Interviewer: The target is an addiction module antitoxin from Cyanobacteriota: MTDETPQIQILFSDEFKTRLRTLIKRYRSIRTDLKPLLDELQSGNLIGDQIPGTGYTVFKVRLKNSDIQKGKSGGYRVIYQLRGDTYILLVVIYSKSDQDDIPANQIRDIIDRT

The starting antibody Fv, numbered sequentially along each chain, is: VH: QVQLQESGPGLVKPSETLSLTCTVSGFSVSKYSLHWVRQAPGKGLEWLGVITHKGSTYYNTPFTSRLTISVDTSKNQFSLKLSSVTAADTAVYYCAREFLFALLHWGQGTLVTVSS VL: EIVLTQSPDFQSVTPKEKVTITCRASQSVIKLLHWYQQKPDQSPKLLIKHASILHSGIPSRFSGSGSGTDFTLTINSLEAEDAATYYCQQTNSSPYTFGQGTKLEIK

Designer: None of these binders has been made or assayed, so every structure and outcome is a prediction.

Interviewer: The first mutant has isoleucine in place of heavy Phe99 and tyrosine in place of heavy Leu100, both in CDR-H3. Phe99 rests against target Thr5, Pro6, Ile8, Ser43 and Gly44. Leu100 contacts target Ile8, Leu46 and Leu82, and shares a backbone hydrogen bond with Gly44. Does recognition improve?

Designer: No, predicted recognition worsens greatly, and the starting design remains the baseline. No reliable binding pose emerges, so there are no new contacts to read. Losing one ring and adding a polar one next door may spoil the fit to this largely hydrophobic patch, but neither substitution can be blamed alone.

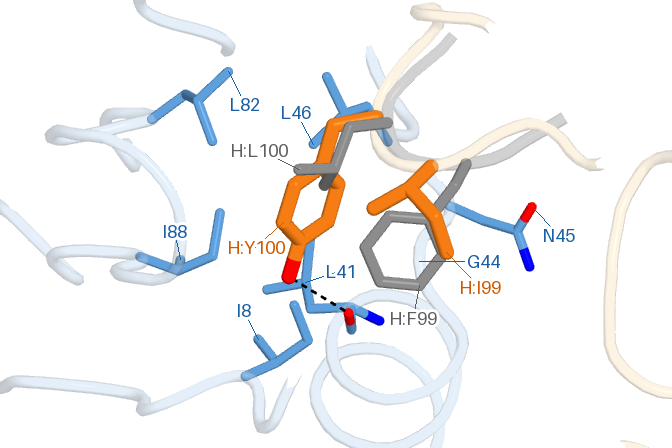
Isoleucine at heavy 99 and tyrosine at heavy 100 near target Ile8, Gly44 and Leu46, with old side chains gray, new ones orange and target residues blue. In every panel, a dashed line is a polar contact in that particular model; some don't hold up in repeat predictions, and the text doesn't count them.

Interviewer: Take glutamate in place of heavy Leu100, on that same patch, with alanine in place of light His55, a CDR-L2 residue grazing target Asp85. How do you categorise the pair?

Designer: Strongly affinity-reducing in the prediction, so the baseline stays. Again the antibody cannot be placed with confidence. Burying a carboxylate among hydrophobic side chains is a plausible cost, though the alanine may contribute.

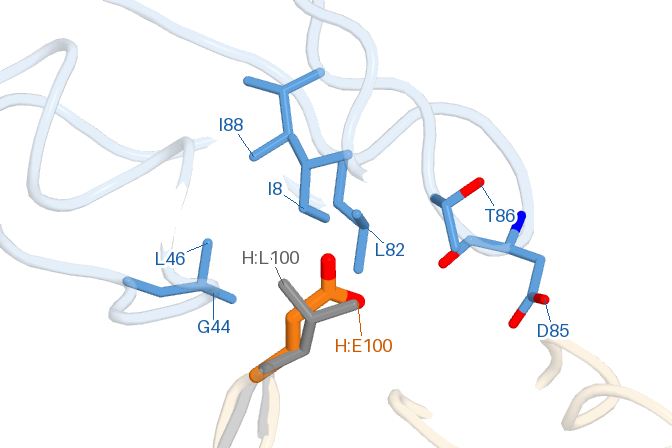
Glutamate at heavy 100, laid onto the baseline pose, near target Ile8, Leu46, Leu82 and Asp85.

Interviewer: Next is histidine in place of heavy Lys54, whose side chain reaches from CDR-H2 to form a salt bridge with target Glu40. With it comes lysine in place of heavy Phe101, which lies against target Leu46 and Phe59. Is binding better or worse?

Designer: Better, as modelled, and this becomes the baseline. His54 only brushes Glu40, while Lys101 keeps the Leu46 contact, presumably through its hydrocarbon stem, but loses Phe59. These contacts do not explain the gain.

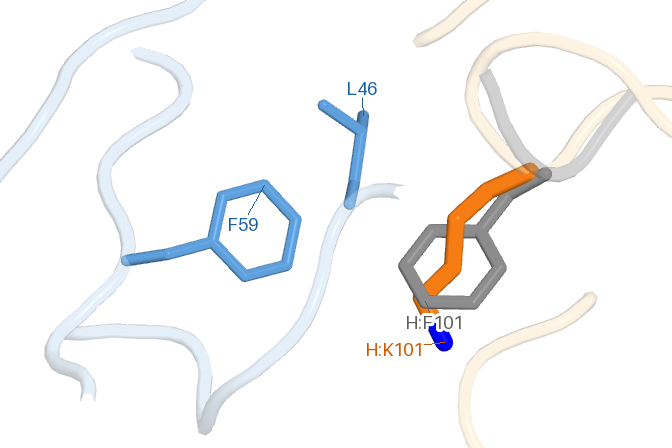
Lysine in place of heavy Phe101, beside target Leu46 and Phe59.

Interviewer: Consider tyrosine in place of heavy Phe99, which spans target Pro6, Ile8 and Ser43, and tyrosine in place of light Ser56, whose backbone hydrogen-bonds to target Asp85. Favourable or unfavourable?

Designer: Unfavourable, by prediction, and neither is kept. Heavy Tyr99 bonds to the Pro6 backbone but gives up Ile8 and Ser43. Light Tyr56 retains its backbone bond and reaches target Glu4. Heavy Val2 and His105 lose their hydrogen bonds to target Asp3 and Glu4, and heavy Leu104 leaves Pro6. Despite a new bond from His105 to target Thr5, I infer a poorer fit along the target's N-terminal loop.

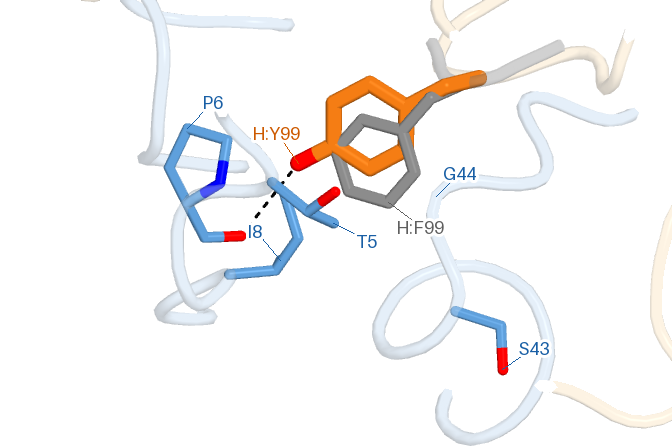
Tyrosine in place of heavy Phe99, among target Thr5, Pro6, Ile8, Ser43 and Gly44.

Interviewer: What do you expect from tyrosine in place of heavy Lys101, which touches target Leu46, plus asparagine in place of light Leu32, which meets target Gln50 and Phe59 from CDR-L1?

Designer: I expect much weaker binding, so the baseline holds. Tyr101 contacts Leu46 and Phe59 and bonds to the Leu46 backbone, while Asn32 bonds to Gln50. However, light Val29 and Asn92 lose their own Gln50 bonds, and light Ile30 leaves target Pro52. The new contacts may come at the expense of a better light-chain arrangement.

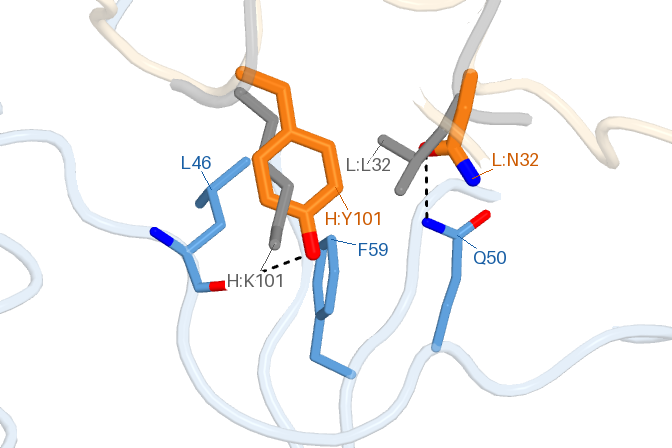
Tyrosine at heavy 101 and asparagine at light 32, with target Leu46, Gln50 and Phe59.

Interviewer: Now take arginine in place of heavy His105, which touches target Asp3 and bonds to the Glu4 backbone, with threonine in place of light Leu32, beside target Gln50 and Phe59. Does that improve recognition?

Designer: No, predicted recognition is essentially unaffected, and the baseline stays. Arg105 only skims Glu4, heavy Val2 loses its Asp3 bond, and heavy Phe99 leaves target Ser43. Meanwhile Thr32 bonds to Gln50 and heavy Lys101 reaches Phe59, so gains and losses may cancel.

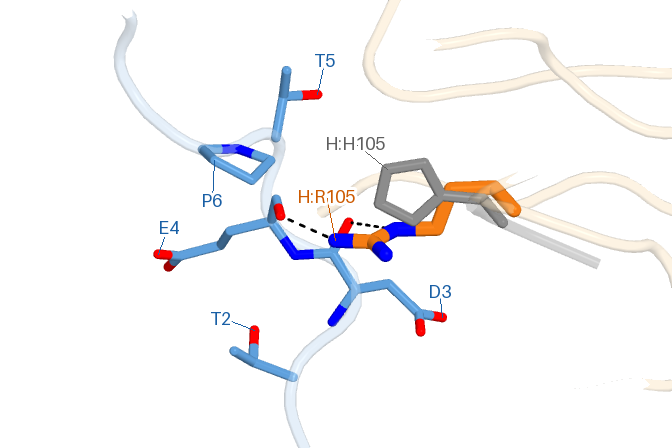
Arginine in place of heavy His105, alongside target Thr2 through Pro6.

Interviewer: Categorise phenylalanine in place of heavy Leu100, amid target Ile8, Leu46 and Leu82, together with glycine in place of light Ser56, the backbone partner of target Asp85.

Designer: Affinity-neutral, as computed, and not carried forward. Phe100 preserves the leucine's contacts and adds target Ile88, suggesting room for a plain aromatic ring. Gly56 keeps the Asp85 bond, which needs no side chain.

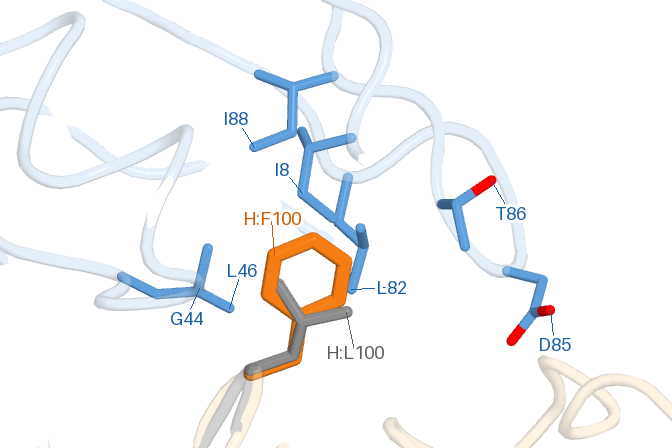
Phenylalanine in place of heavy Leu100, near target Ile8, Leu46, Leu82 and Ile88.

Interviewer: This mutant has serine in place of heavy Ala102, a CDR-H3 residue with no consistent target contact, and glutamine in place of light His55, which grazes target Pro6 and Asp85. Better or worse than the baseline?

Designer: Better in the prediction, and both join the baseline. Ser102 still has no regular partner on the target, and Gln55 only brushes target Thr2 and Asp85. Elsewhere, light Lys49 gains a bond to the Asp85 backbone, heavy Lys101 meets target Phe59, and heavy His105 trades its contact with target Asp3 for a bond to the Thr2 backbone. The benefit may be indirect, through how the neighbouring residues settle.

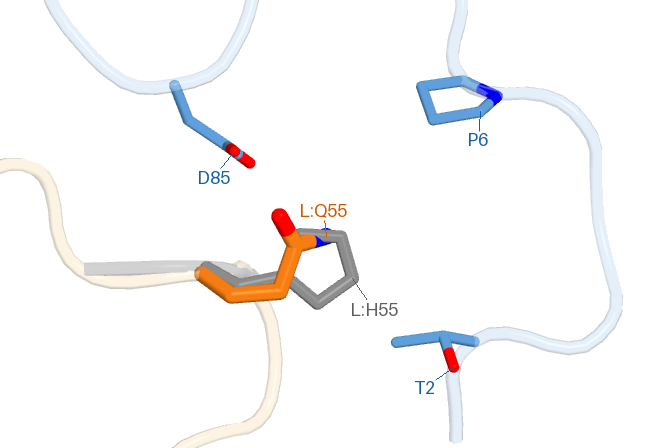
Glutamine in place of light His55, near target Thr2, Pro6 and Asp85.

Interviewer: Take tryptophan in place of heavy Leu100, in the hydrophobic patch, and tyrosine in place of light Lys49, a framework residue forming a salt bridge with target Asp85. Is that favourable?

Designer: Highly unfavourable, as modelled, so both are dropped. No trustworthy pose is available. Tryptophan may be too large for a space that accepts phenylalanine, and tyrosine cannot supply the lysine's charge. Either could account for the decline.

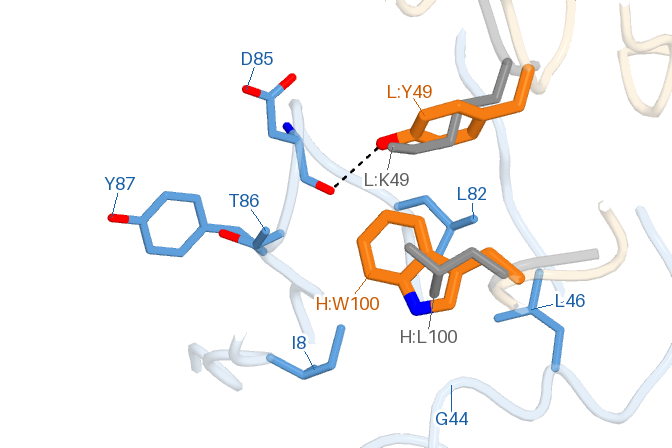
Tryptophan at heavy 100 and tyrosine at light 49, with target Ile8, Leu46, Leu82 and Asp85.

Interviewer: Heavy Tyr32, in CDR-H1, lightly touches target Thr5 and Ser43, while light Leu32 lies against target Gln50 and Phe59. What would glutamine in place of Tyr32 and alanine in place of Leu32 do to binding?

Designer: Probably strengthen it, according to the prediction, and this is the new baseline. Heavy Gln32 hydrogen-bonds to the Ser43 backbone, while light Ala32 scarcely reaches Gln50. A flexible amide may suit that backbone better than a bulky ring, though its effect cannot be separated from the alanine's.

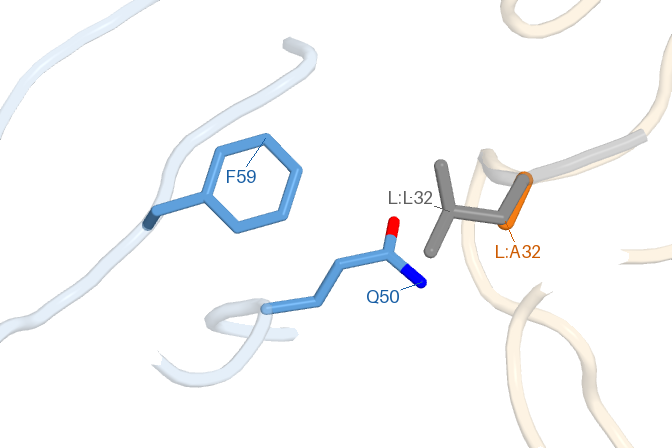
Alanine in place of light Leu32, beside target Gln50 and Phe59.

Interviewer: Next comes tryptophan in place of heavy His53, which bonds to target Glu40 and touches Asn45, with proline in place of light Leu54, at the fringe of target Asp85. Is recognition improved?

Designer: No, computed recognition is about the same, and the baseline stands. Trp53 keeps a Glu40 bond and lies across target Glu40, Asn45 and Ile47, while Pro54 remains peripheral. Both histidine and tryptophan can donate a hydrogen bond, which may matter more here than extra surface.

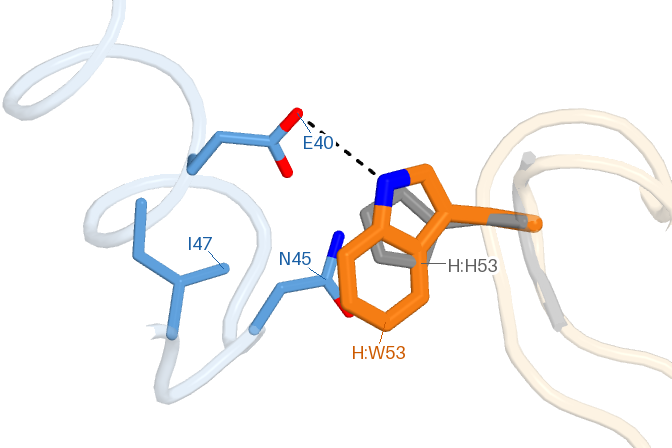
Tryptophan in place of heavy His53, with target Glu40, Asn45 and Ile47.

Interviewer: How do you categorise serine in place of heavy Phe99 with phenylalanine in place of heavy Leu100, the pair covering target Ile8, Gly44 and their neighbours?

Designer: Sharply affinity-reducing, by prediction, and not kept. The antibody adopts a different pose, with Ser99 bonding to the backbone of target Asp85. Phe100 still meets the hydrophobic patch but lacks the Gly44 bond. Since Phe100 is tolerated in an earlier mutant, losing the ring at heavy 99 is the likelier cause.

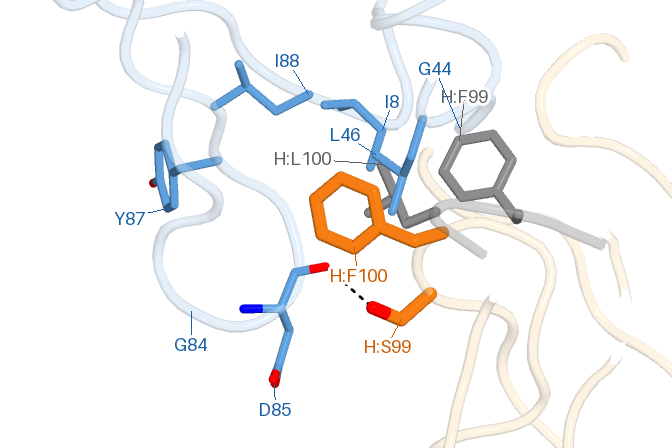
Serine at heavy 99 and phenylalanine at heavy 100, near target Ile8, Leu46, Asp85 and Ile88.

Interviewer: Consider tryptophan in place of heavy Leu104, which meets target Pro6 from CDR-H3, and lysine in place of light Ile30, which meets target Gln50 and Pro52 from CDR-L1. Better or worse?

Designer: Worse, as predicted, leaving the baseline unchanged. Both new side chains keep those partners, but light Val29 and Asn92 lose their hydrogen bonds to Gln50. The branched isoleucine may help position its loop, although the bulkier tryptophan could also shift the fit.

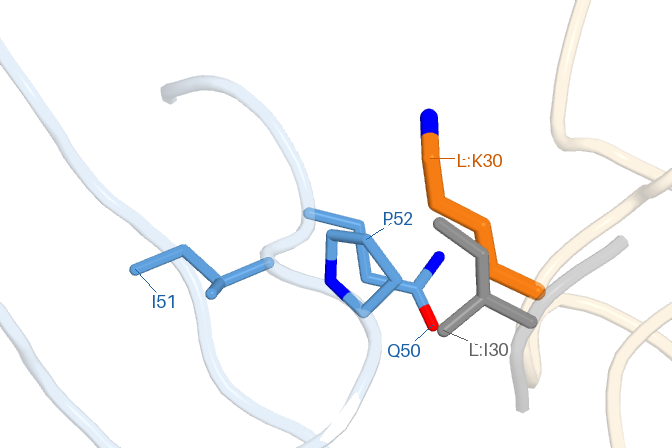
Lysine in place of light Ile30, beside target Gln50, Ile51 and Pro52.

Interviewer: Here glutamate in place of heavy Leu100, by target Ile8, Leu46 and Leu82, comes with glycine in place of light Ile30, by target Gln50 and Pro52. Favourable or unfavourable?

Designer: Unfavourable in the model, so neither is retained. Glu100 keeps Leu46, Leu82 and the backbone bond to target Gly44, but loses Ile8 and sits close to negatively charged target Asp85. Gly30 loses Pro52 and hardly meets Gln50. Charge repulsion and reduced hydrophobic contact are both plausible costs.

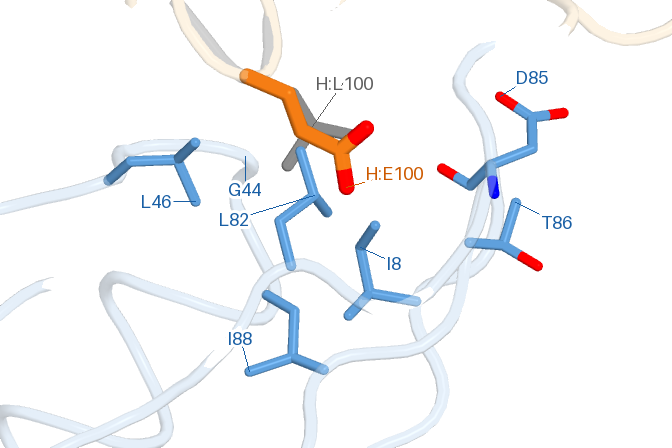
Glutamate in place of heavy Leu100, among target Ile8, Gly44, Leu46, Leu82 and Asp85.

Interviewer: What do you expect from histidine in place of light Leu54, which grazes target Asp85, and arginine in place of light Asn92, which bonds to target Gln50 from CDR-L3?

Designer: Probably nothing, as predicted binding is about level, and the baseline stays. His54 remains marginal, Arg92 only brushes Gln50, and light Val29 loses its Gln50 bond too. That suggests the loss of these bonds is not enough to explain the earlier declines.

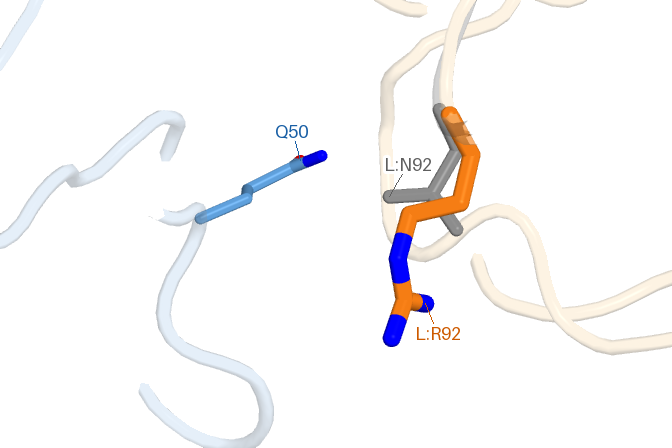
Arginine in place of light Asn92, near target Gln50.

Interviewer: Which design is best overall?

Designer: The current baseline, carrying heavy Gln32, His54, Lys101 and Ser102 with light Ala32 and Gln55. It is predicted to bind far better than the start, with a confidently modelled interface in which heavy His54 now hydrogen-bonds to target Glu40.

Its sequence is: VH: QVQLQESGPGLVKPSETLSLTCTVSGFSVSKQSLHWVRQAPGKGLEWLGVITHHGSTYYNTPFTSRLTISVDTSKNQFSLKLSSVTAADTAVYYCAREFLKSLLHWGQGTLVTVSS VL: EIVLTQSPDFQSVTPKEKVTITCRASQSVIKALHWYQQKPDQSPKLLIKHASILQSGIPSRFSGSGSGTDFTLTINSLEAEDAATYYCQQTNSSPYTFGQGTKLEIK

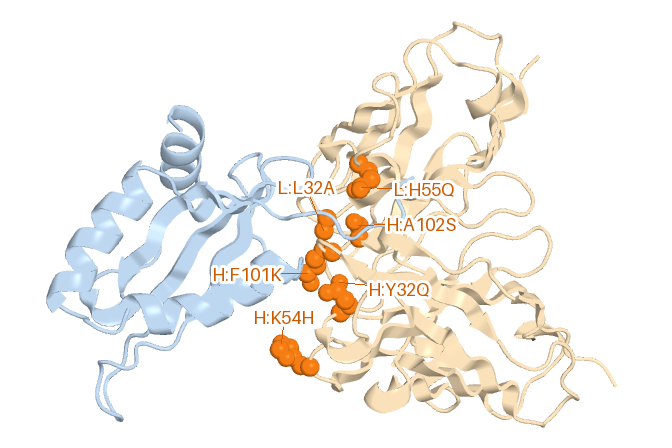
The whole final complex, with the target pale blue, the binder pale orange and side chains differing from the start as orange spheres.

Interviewer: What does this target want from a binder?

Designer: The predictions favour a hydrophobic centre in CDR-H3: phenylalanine at heavy 99 over target Pro6 and Ile8, and leucine or phenylalanine at heavy 100 against target Leu46 and Leu82, with its backbone bonded to target Gly44.

Around that centre, they favour hydrogen-bond donors at heavy 53 and 54 for target Glu40, glutamine at heavy 32 for target Ser43, lysine at light 49 for target Asp85, and isoleucine at light 30 for target Pro52. Heavy 101 can be lysine, and light 32 can be small.

They argue against replacing heavy Phe99, or putting an acid or a ring larger than phenylalanine's at heavy 100, and added contacts alone do not promise a gain. Because the substitutions all come in pairs, each single-position preference remains an inference.